# Talking through a minibinder for an IrrE N-terminal-like domain

The target is the IrrE N-terminal-like domain-containing protein from Planococcaceae.

Target sequence: MNYTYNILEDYVKNLLHRIDVYHPHQMEIETIANRLGLVVIYTPFSSMRVGKTISLDSRAENKKQWQSFAHELCHVLWHYGNQITMPMTWEVYQEAKARNFALNFCVPSFMLDEIKLPIYHREAVWMIMETFQVDKDFAEQRLEQYLRNLKAANY

Starting binder, 75 residues: SKEEIEQKILFMLAIYLLENDLFSDEDEKEIEALMPNDKAKKVFKKVFKILRDAGGNPKETLNKIADVIVEAYKE

Everything I show you, structures and outcomes alike, comes from computation, and nobody has yet checked any of it at the bench.

## L13->N

We begin in helix 1 of the binder. The first mutant carries one change, L13->N. In the starting design, L13 has no lasting contact with the target, so we are swapping a greasy side chain for a polar one at a quiet spot.

The short version for L13->N: likely better binding. N13 now grazes the target's I84, and little else changes. That light touch doesn't really explain the gain, so I leave the cause open. N13 is carried forward, and this mutant is the best design so far.

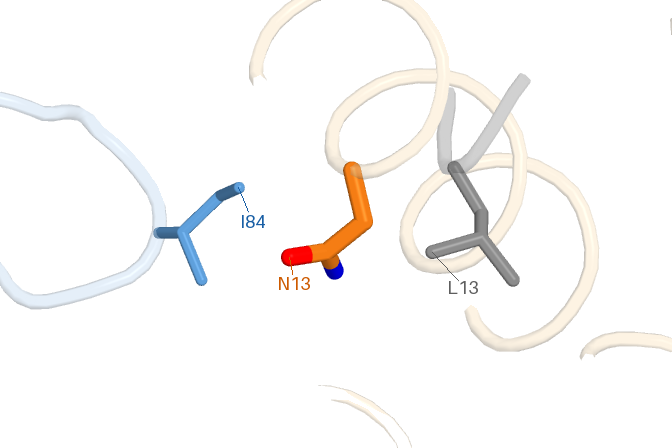
Close-up of L13->N beside the target's I84, with the old side chain in gray, the new one in orange and the target in blue. Throughout, dashed lines are the polar contacts of just the one model drawn; the description keeps to bonds found in a majority of the models.

## F11->W

Next, F11->W, also in helix 1. F11 sits against the target's I41, T43, F45 and M48, a mostly greasy patch. Tryptophan is aromatic too, but larger, and it can form an H-bond.

If F11->W is made, binding to the target is likely to be poorer. W11 keeps all four neighbors and adds S55, including an H-bond to it. Elsewhere, though, the binder's K8 loses its H-bond to the backbone of S47, and M12 loses M48. Perhaps the bulkier ring costs its neighbors more than it earns. We keep F11.

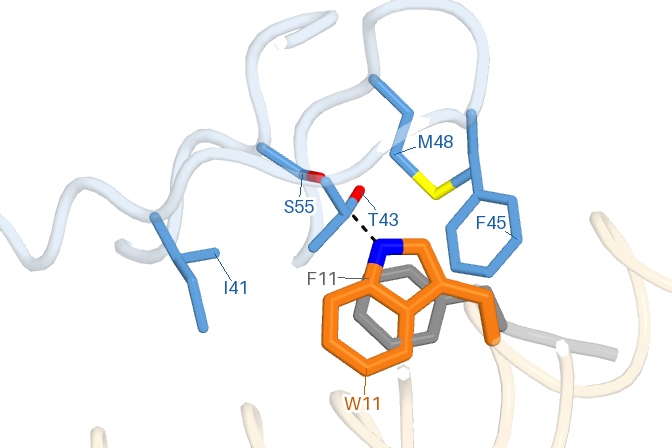
Close-up of F11->W with the target's I41, T43, F45, M48 and S55.

## E19->Q and K59->E

Now two changes together. In helix 1, E19->Q: E19 H-bonds to the backbone of the target's K52 and T53, and to the T53 side chain. In helix 4, K59->E: K59 lies against V39 and I41. One change removes a negative charge, the other reverses a positive one.

Due to E19->Q with K59->E, the interaction is predicted to be undermined. Q19 still H-bonds to the T53 side chain, but its backbone partner is now V50 instead of K52 and T53. E59 keeps I41 and loses V39. The lost E19 H-bonds may matter, but the pair doesn't tell us which change does the harm. Neither is kept.

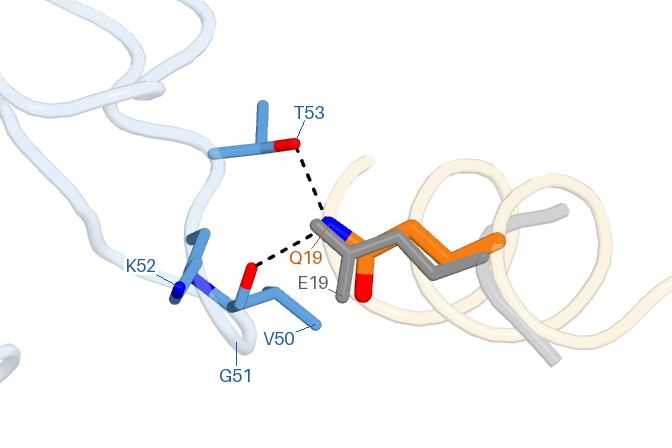
Close-up of E19->Q with the target's V50, G51, K52 and T53.

## I15->Q and A66->K

This mutant has I15->Q in helix 1 and A66->K in helix 4. I15 nestles against the target's V50 and T53, while A66 touches T43 and F45. Both changes bring in longer, polar side chains, and the lysine is charged.

The short version for I15->Q with A66->K: likely much worse binding. The model no longer settles on a trustworthy placement for the binder, so there are no new contacts to read. Putting polar groups where small greasy ones sat is a reasonable suspect, though we can't divide the blame. The best design so far stays as it was.

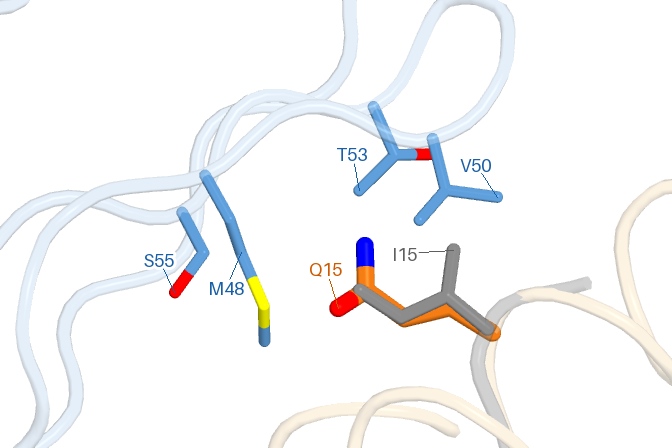
Close-up of I15->Q with the target's M48, V50, T53 and S55.

## I15->A and K59->R

Back to position 15, this time with I15->A, which stays nonpolar but removes most of the side chain that meets V50 and T53. Alongside it comes K59->R in helix 4, which keeps the positive charge near the target's V39 and I41.

If I15->A and K59->R are made together, binding to the target is likely to be far poorer. Again the predicted placement is too uncertain to give us contacts. Lost greasy surface at position 15 could explain it, but arginine may contribute as well. Both changes are dropped.

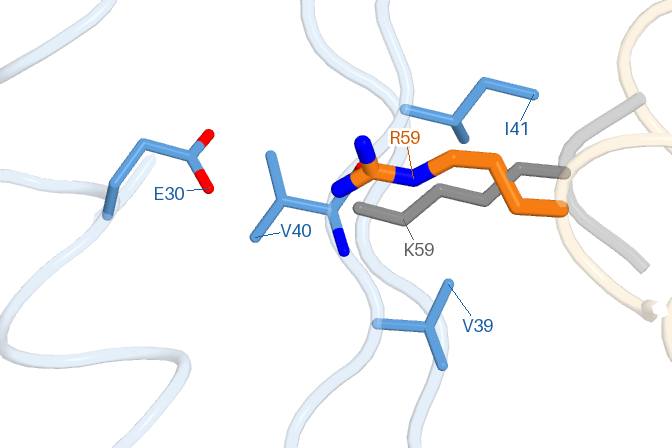
Close-up of K59->R with the target's E30, V39, V40 and I41.

## I15->N and Y16->L

Here are two neighbors in helix 1. I15->N puts a polar side chain where isoleucine meets V50 and T53. Y16->L replaces a tyrosine that only grazes the target's V50.

Due to I15->N with Y16->L, the interaction is predicted to be badly undermined. No dependable pose comes out, so the details are hidden from us. Asparagine is a poor substitute for isoleucine's greasy surface, which is my tentative reading, with the leucine's share unknown. I15 and Y16 both remain.

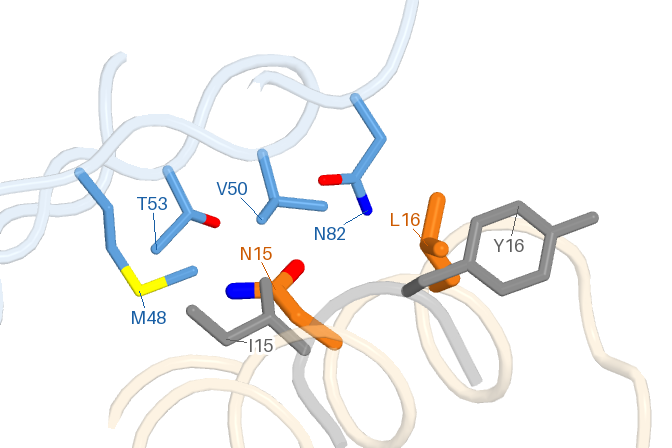
Close-up of I15->N and Y16->L with the target's M48, V50, T53 and N82.

## Y16->E and E19->H

Position 16 again, now Y16->E, together with E19->H. Y16 has its light touch on V50. E19 has its H-bonds to the backbone of K52 and T53 and to the T53 side chain.

The short version for Y16->E with E19->H: likely much worse binding. H19 makes no lasting contact, and E16 rests against the greasy V50. Meanwhile the binder's E4 gains an H-bond to the backbone of S46 and a salt bridge with the target's R59, yet A66 and I69 both lose F45. My guess is that losing the E19 H-bonds hurts, though the two changes can't be separated. Neither goes forward.

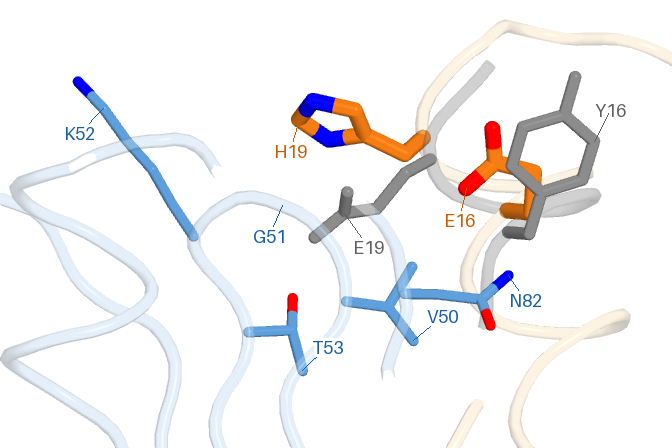
Close-up of E19->H and Y16->E with the target's V50, G51, K52, T53 and N82.

## F11->Y and I15->E

Two changes in the greasy stretch of helix 1. F11->Y adds a hydroxyl to the ring that meets I41, T43, F45 and M48. I15->E places a negative charge beside V50 and T53.

If F11->Y and I15->E are made, binding to the target is likely to be far poorer. The model offers no reliable pose. A charge in a mostly greasy spot is an obvious candidate, but tyrosine's part remains unknown. The best design so far still has F11 and I15.

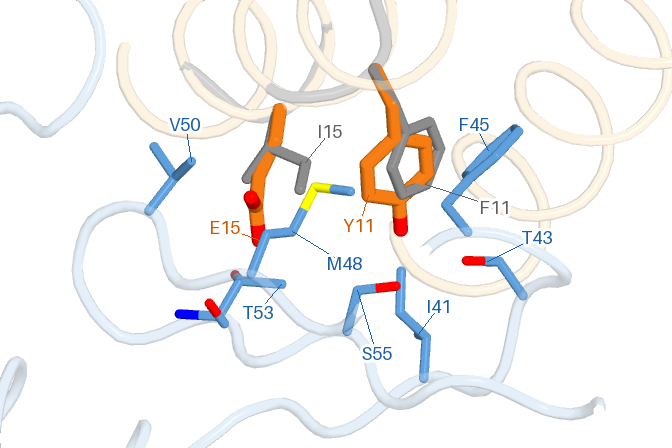
Close-up of F11->Y and I15->E, laid onto the earlier design's pose, with the target's I41, T43, F45, M48, V50, T53 and S55.

## M12->F and K59->E

M12->F swaps a flexible side chain for an aromatic ring. M12 reaches the target's M48, V50, Q83 and I84. The partner change, K59->E, reverses the charge next to V39 and I41.

Due to M12->F with K59->E, the interaction is predicted to be badly undermined. F12 holds on to V50 only, while E59 keeps both of its neighbors. The binder's E19 also loses its H-bond to the backbone of K52. The stiffer ring may not follow the surface as methionine does, but K59->E could still share the blame. Both are set aside.

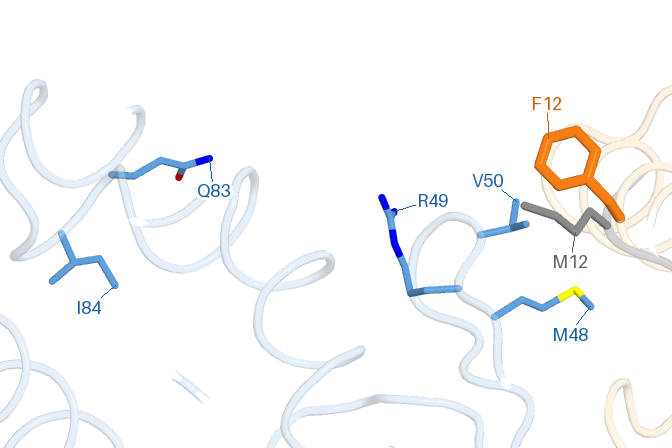
Close-up of M12->F with the target's M48, R49, V50, Q83 and I84.

## E19->L and A66->M

E19->L removes the charge and the H-bonding groups that meet K52 and T53. A66->M, in helix 4, puts a longer greasy side chain near T43 and F45.

The short version for E19->L with A66->M: likely much worse binding. There is no settled pose to inspect. Leucine cannot replace E19's H-bonds, which fits the result, but extra bulk at position 66 is also possible. E19 and A66 stay.

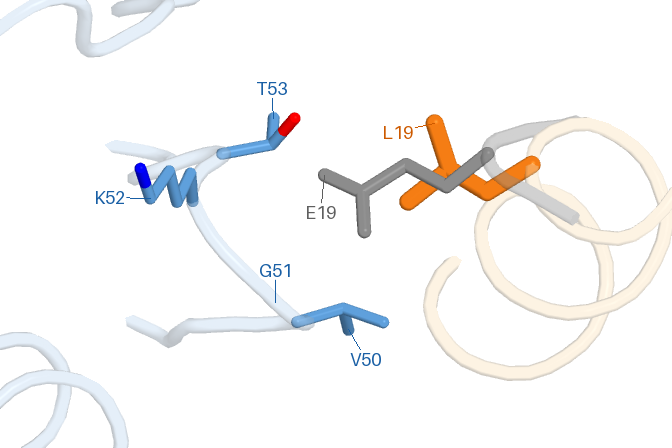
Close-up of E19->L with the target's V50, G51, K52 and T53.

## L10->V and F11->L

Back to helix 1 for L10->V and F11->L. L10 has no lasting target contact. F11, as before, meets I41, T43, F45 and M48, and leucine gives it a smaller, non-aromatic side chain.

If L10->V and F11->L are made, binding to the target is likely to be better. L11 touches only F45 and M48, and K59 lets go of V39 and I41. On the other side of the ledger, E4 now meets F45, H-bonds to the backbone of S46 and forms a salt bridge with R59. Those E4 contacts may help pay for the losses, though the pair leaves credit unassigned. V10 and L11 join N13 in the best design so far.

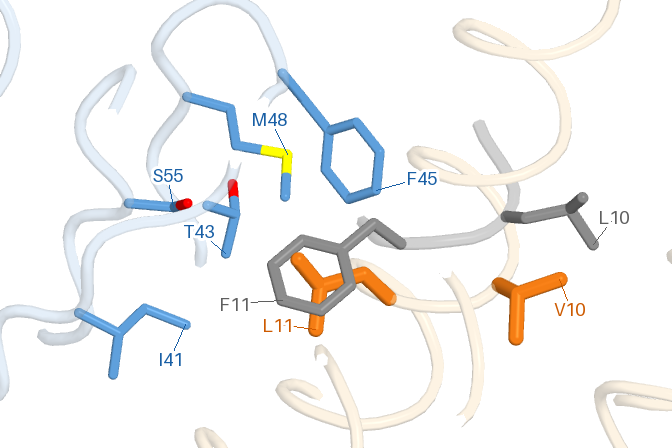
Close-up of F11->L and L10->V with the target's I41, T43, F45, M48 and S55.

## E4->L

That makes E4 worth a look. The single change E4->L replaces the residue that touches F45, H-bonds to the backbone of S46 and pairs with the positively charged R59.

Due to E4->L, the interaction is predicted to be badly undermined. L4 still touches F45, but the H-bond and salt bridge are gone. K59 picks up a salt bridge with the target's E30, and M12 loses I84. The likely reason is simple: leucine has no charge to offer R59. E4 stays.

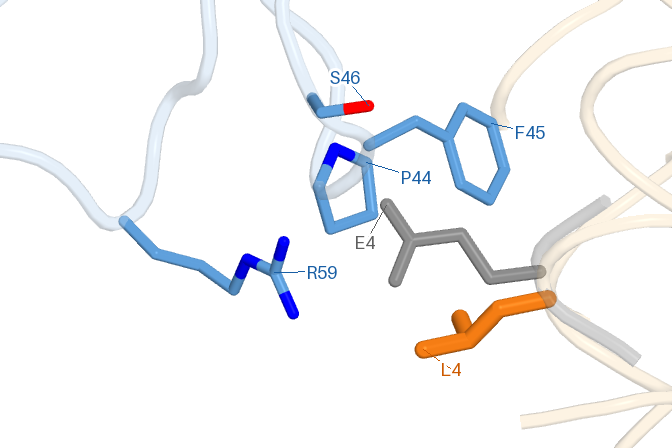
Close-up of E4->L with the target's P44, F45, S46 and R59.

## I5->A and A66->T

Now I5->A in helix 1, where I5 has no lasting target contact, and A66->T in helix 4, where A66 only brushes T43. The first change trims a side chain; the second adds a little size and a hydroxyl.

The short version for I5->A with A66->T: likely better binding. A5 remains out of contact, while T66 sits more firmly against T43. That modest extra contact may help, but the contribution of I5->A is unresolved. Both changes are carried forward.

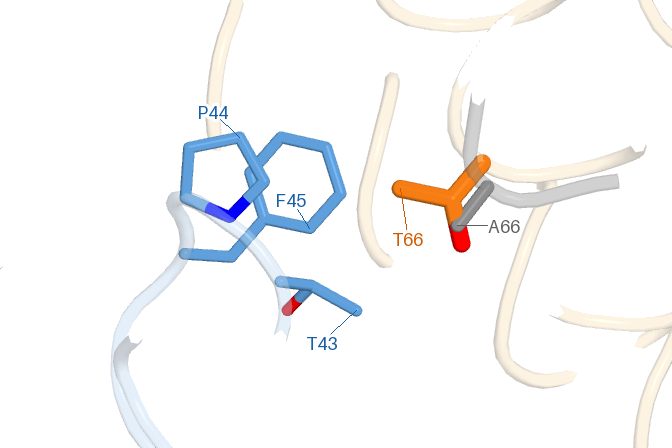
Close-up of A66->T with the target's T43, P44 and F45.

## Y16->T and E19->Q

This mutant combines Y16->T, at the tyrosine that grazes V50, with E19->Q. E19 now touches G51 as well as making its H-bonds to the backbone of K52 and T53 and to the T53 side chain.

If Y16->T and E19->Q are made, binding to the target is likely to be poorer. T16 grazes V50 much as tyrosine did. Q19 keeps the T53 side chain but H-bonds to the backbone of V50 instead of K52 and T53, the same exchange we saw earlier. That may be the cost, with Y16->T not excluded. Neither is kept.

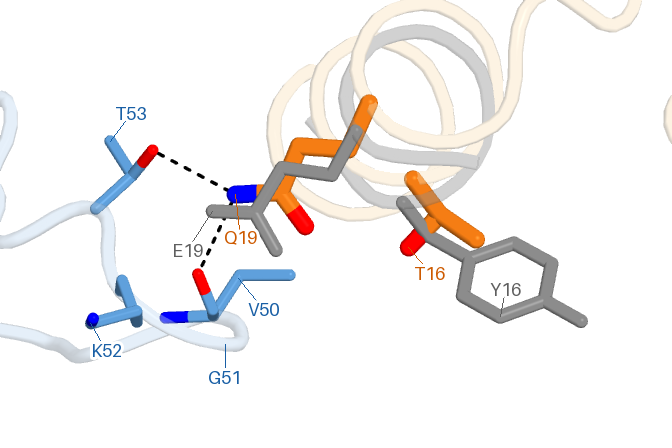
Close-up of E19->Q and Y16->T with the target's V50, G51, K52 and T53.

## E4->S and E19->M

Both acidic contact residues of helix 1 change here. E4->S affects the contacts with F45, S46 and R59; E19->M affects those with G51, K52 and T53.

Due to E4->S with E19->M, the interaction is predicted to be badly undermined. The binder shifts on the target. S4 has no lasting contact, and M19 ends up against I41. E3 takes over F45 and S46, but K8 loses F45, I15 loses T53 and V70 loses P44. Losing two negative charges plausibly loosens the original placement, without telling us which matters more. E4 and E19 remain.

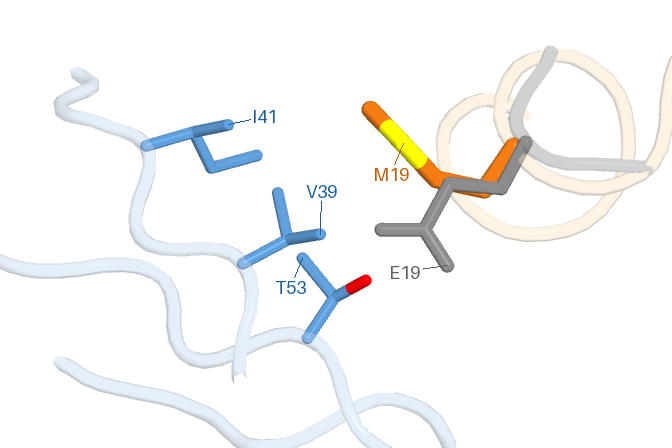
Close-up of E19->M, with the old binder laid onto the new pose, and the target's V39, I41 and T53.

## I15->V

Here position 15 finally changes alone. I15->V is gentle: still greasy, still branched, just one carbon shorter. I15 meets V50 and T53.

The short version for I15->V: likely worse binding. V15 touches the same two residues, so the contact list doesn't account for the drop. A slightly less well-filled space is a fair guess. I15 stays.

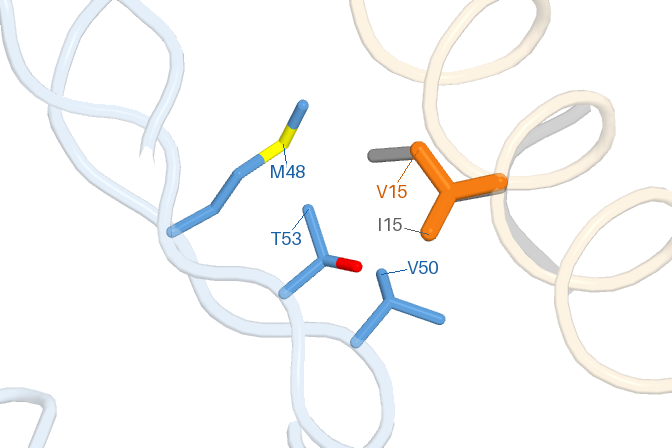
Close-up of I15->V with the target's M48, V50 and T53.

## K29->E and P58->A

Now we move to the edge. K29->E, in helix 2, reverses a charge that has no lasting target contact. P58->A, in helix 4, trims a residue that just grazes V39.

If K29->E and P58->A are made, binding to the target is likely to be comparable. E29 stays out of contact and A58 loses the light touch on V39. With so little interface involved, a flat result makes sense. The best design so far is unchanged.

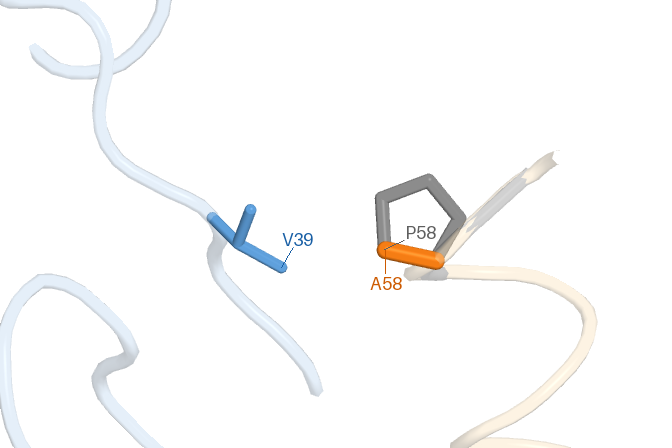
Close-up of P58->A with the target's V39.

## L11->S and I15->N

Last, two polar replacements in the greasy stretch of helix 1. L11->S affects the side chain against F45 and M48, and I15->N the one against V50 and T53.

Due to L11->S with I15->N, the interaction is predicted to be badly undermined. No dependable pose emerges. Losing greasy surface at both positions is the natural suspicion, though we can't weigh them separately. Neither change is kept.

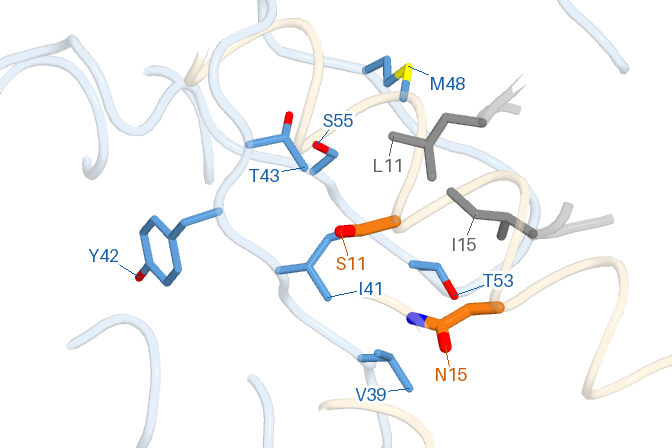
Close-up of I15->N and L11->S, laid onto the earlier design's pose, with the target's V39, I41, Y42, T43, M48, T53 and S55.

## The design we end with

The best design overall is the mutant that brought in I5->A and A66->T, on top of L13->N, L10->V and F11->L. It is predicted to bind far better than the starting design.

Final binder: SKEEAEQKIVLMNAIYLLENDLFSDEDEKEIEALMPNDKAKKVFKKVFKILRDAGGNPKETLNKITDVIVEAYKE

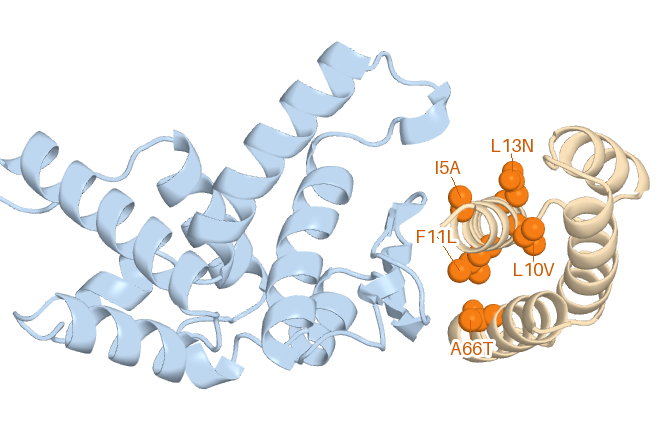
The whole final complex, with the target in pale blue, the binder in pale orange and the side chains that differ from the start as orange spheres.

## What this target wants from a binder

The predictions favor a helix 1 with a greasy middle and an acidic residue toward each end. In the middle, L11 meets F45 and M48, M12 meets M48, V50 and I84, and I15 meets V50 and T53. Position 15 is the most demanding: even valine, tested alone, is predicted to be worse, and the alanine, polar and charged versions all do badly, though always with a second change. At position 11, tryptophan alone looks worse, while leucine looks good alongside L10->V. At position 12, keep methionine, with the caution that phenylalanine was only tried beside K59->E.

At the ends, E4 suits R59 and the backbone of S46, and its replacement by leucine alone is costly in the model. E19 suits the backbone of K52 and T53 plus the T53 side chain. Every replacement there accompanies a poorer prediction, but none was tried alone.

Helix 4 gives support: L62 against I41, T66 against T43, and V70 against P44 and F45. Small threonine fits the favored design at position 66, whereas lysine and methionine appear only in poor pairs.

Away from the main contacts there is more freedom. N13 alone is predicted to help for reasons the contacts don't show, and K29->E with P58->A changes little. So the predictions favor guarding the greasy center and both acidic contacts first, and avoiding polar or charged side chains at position 15.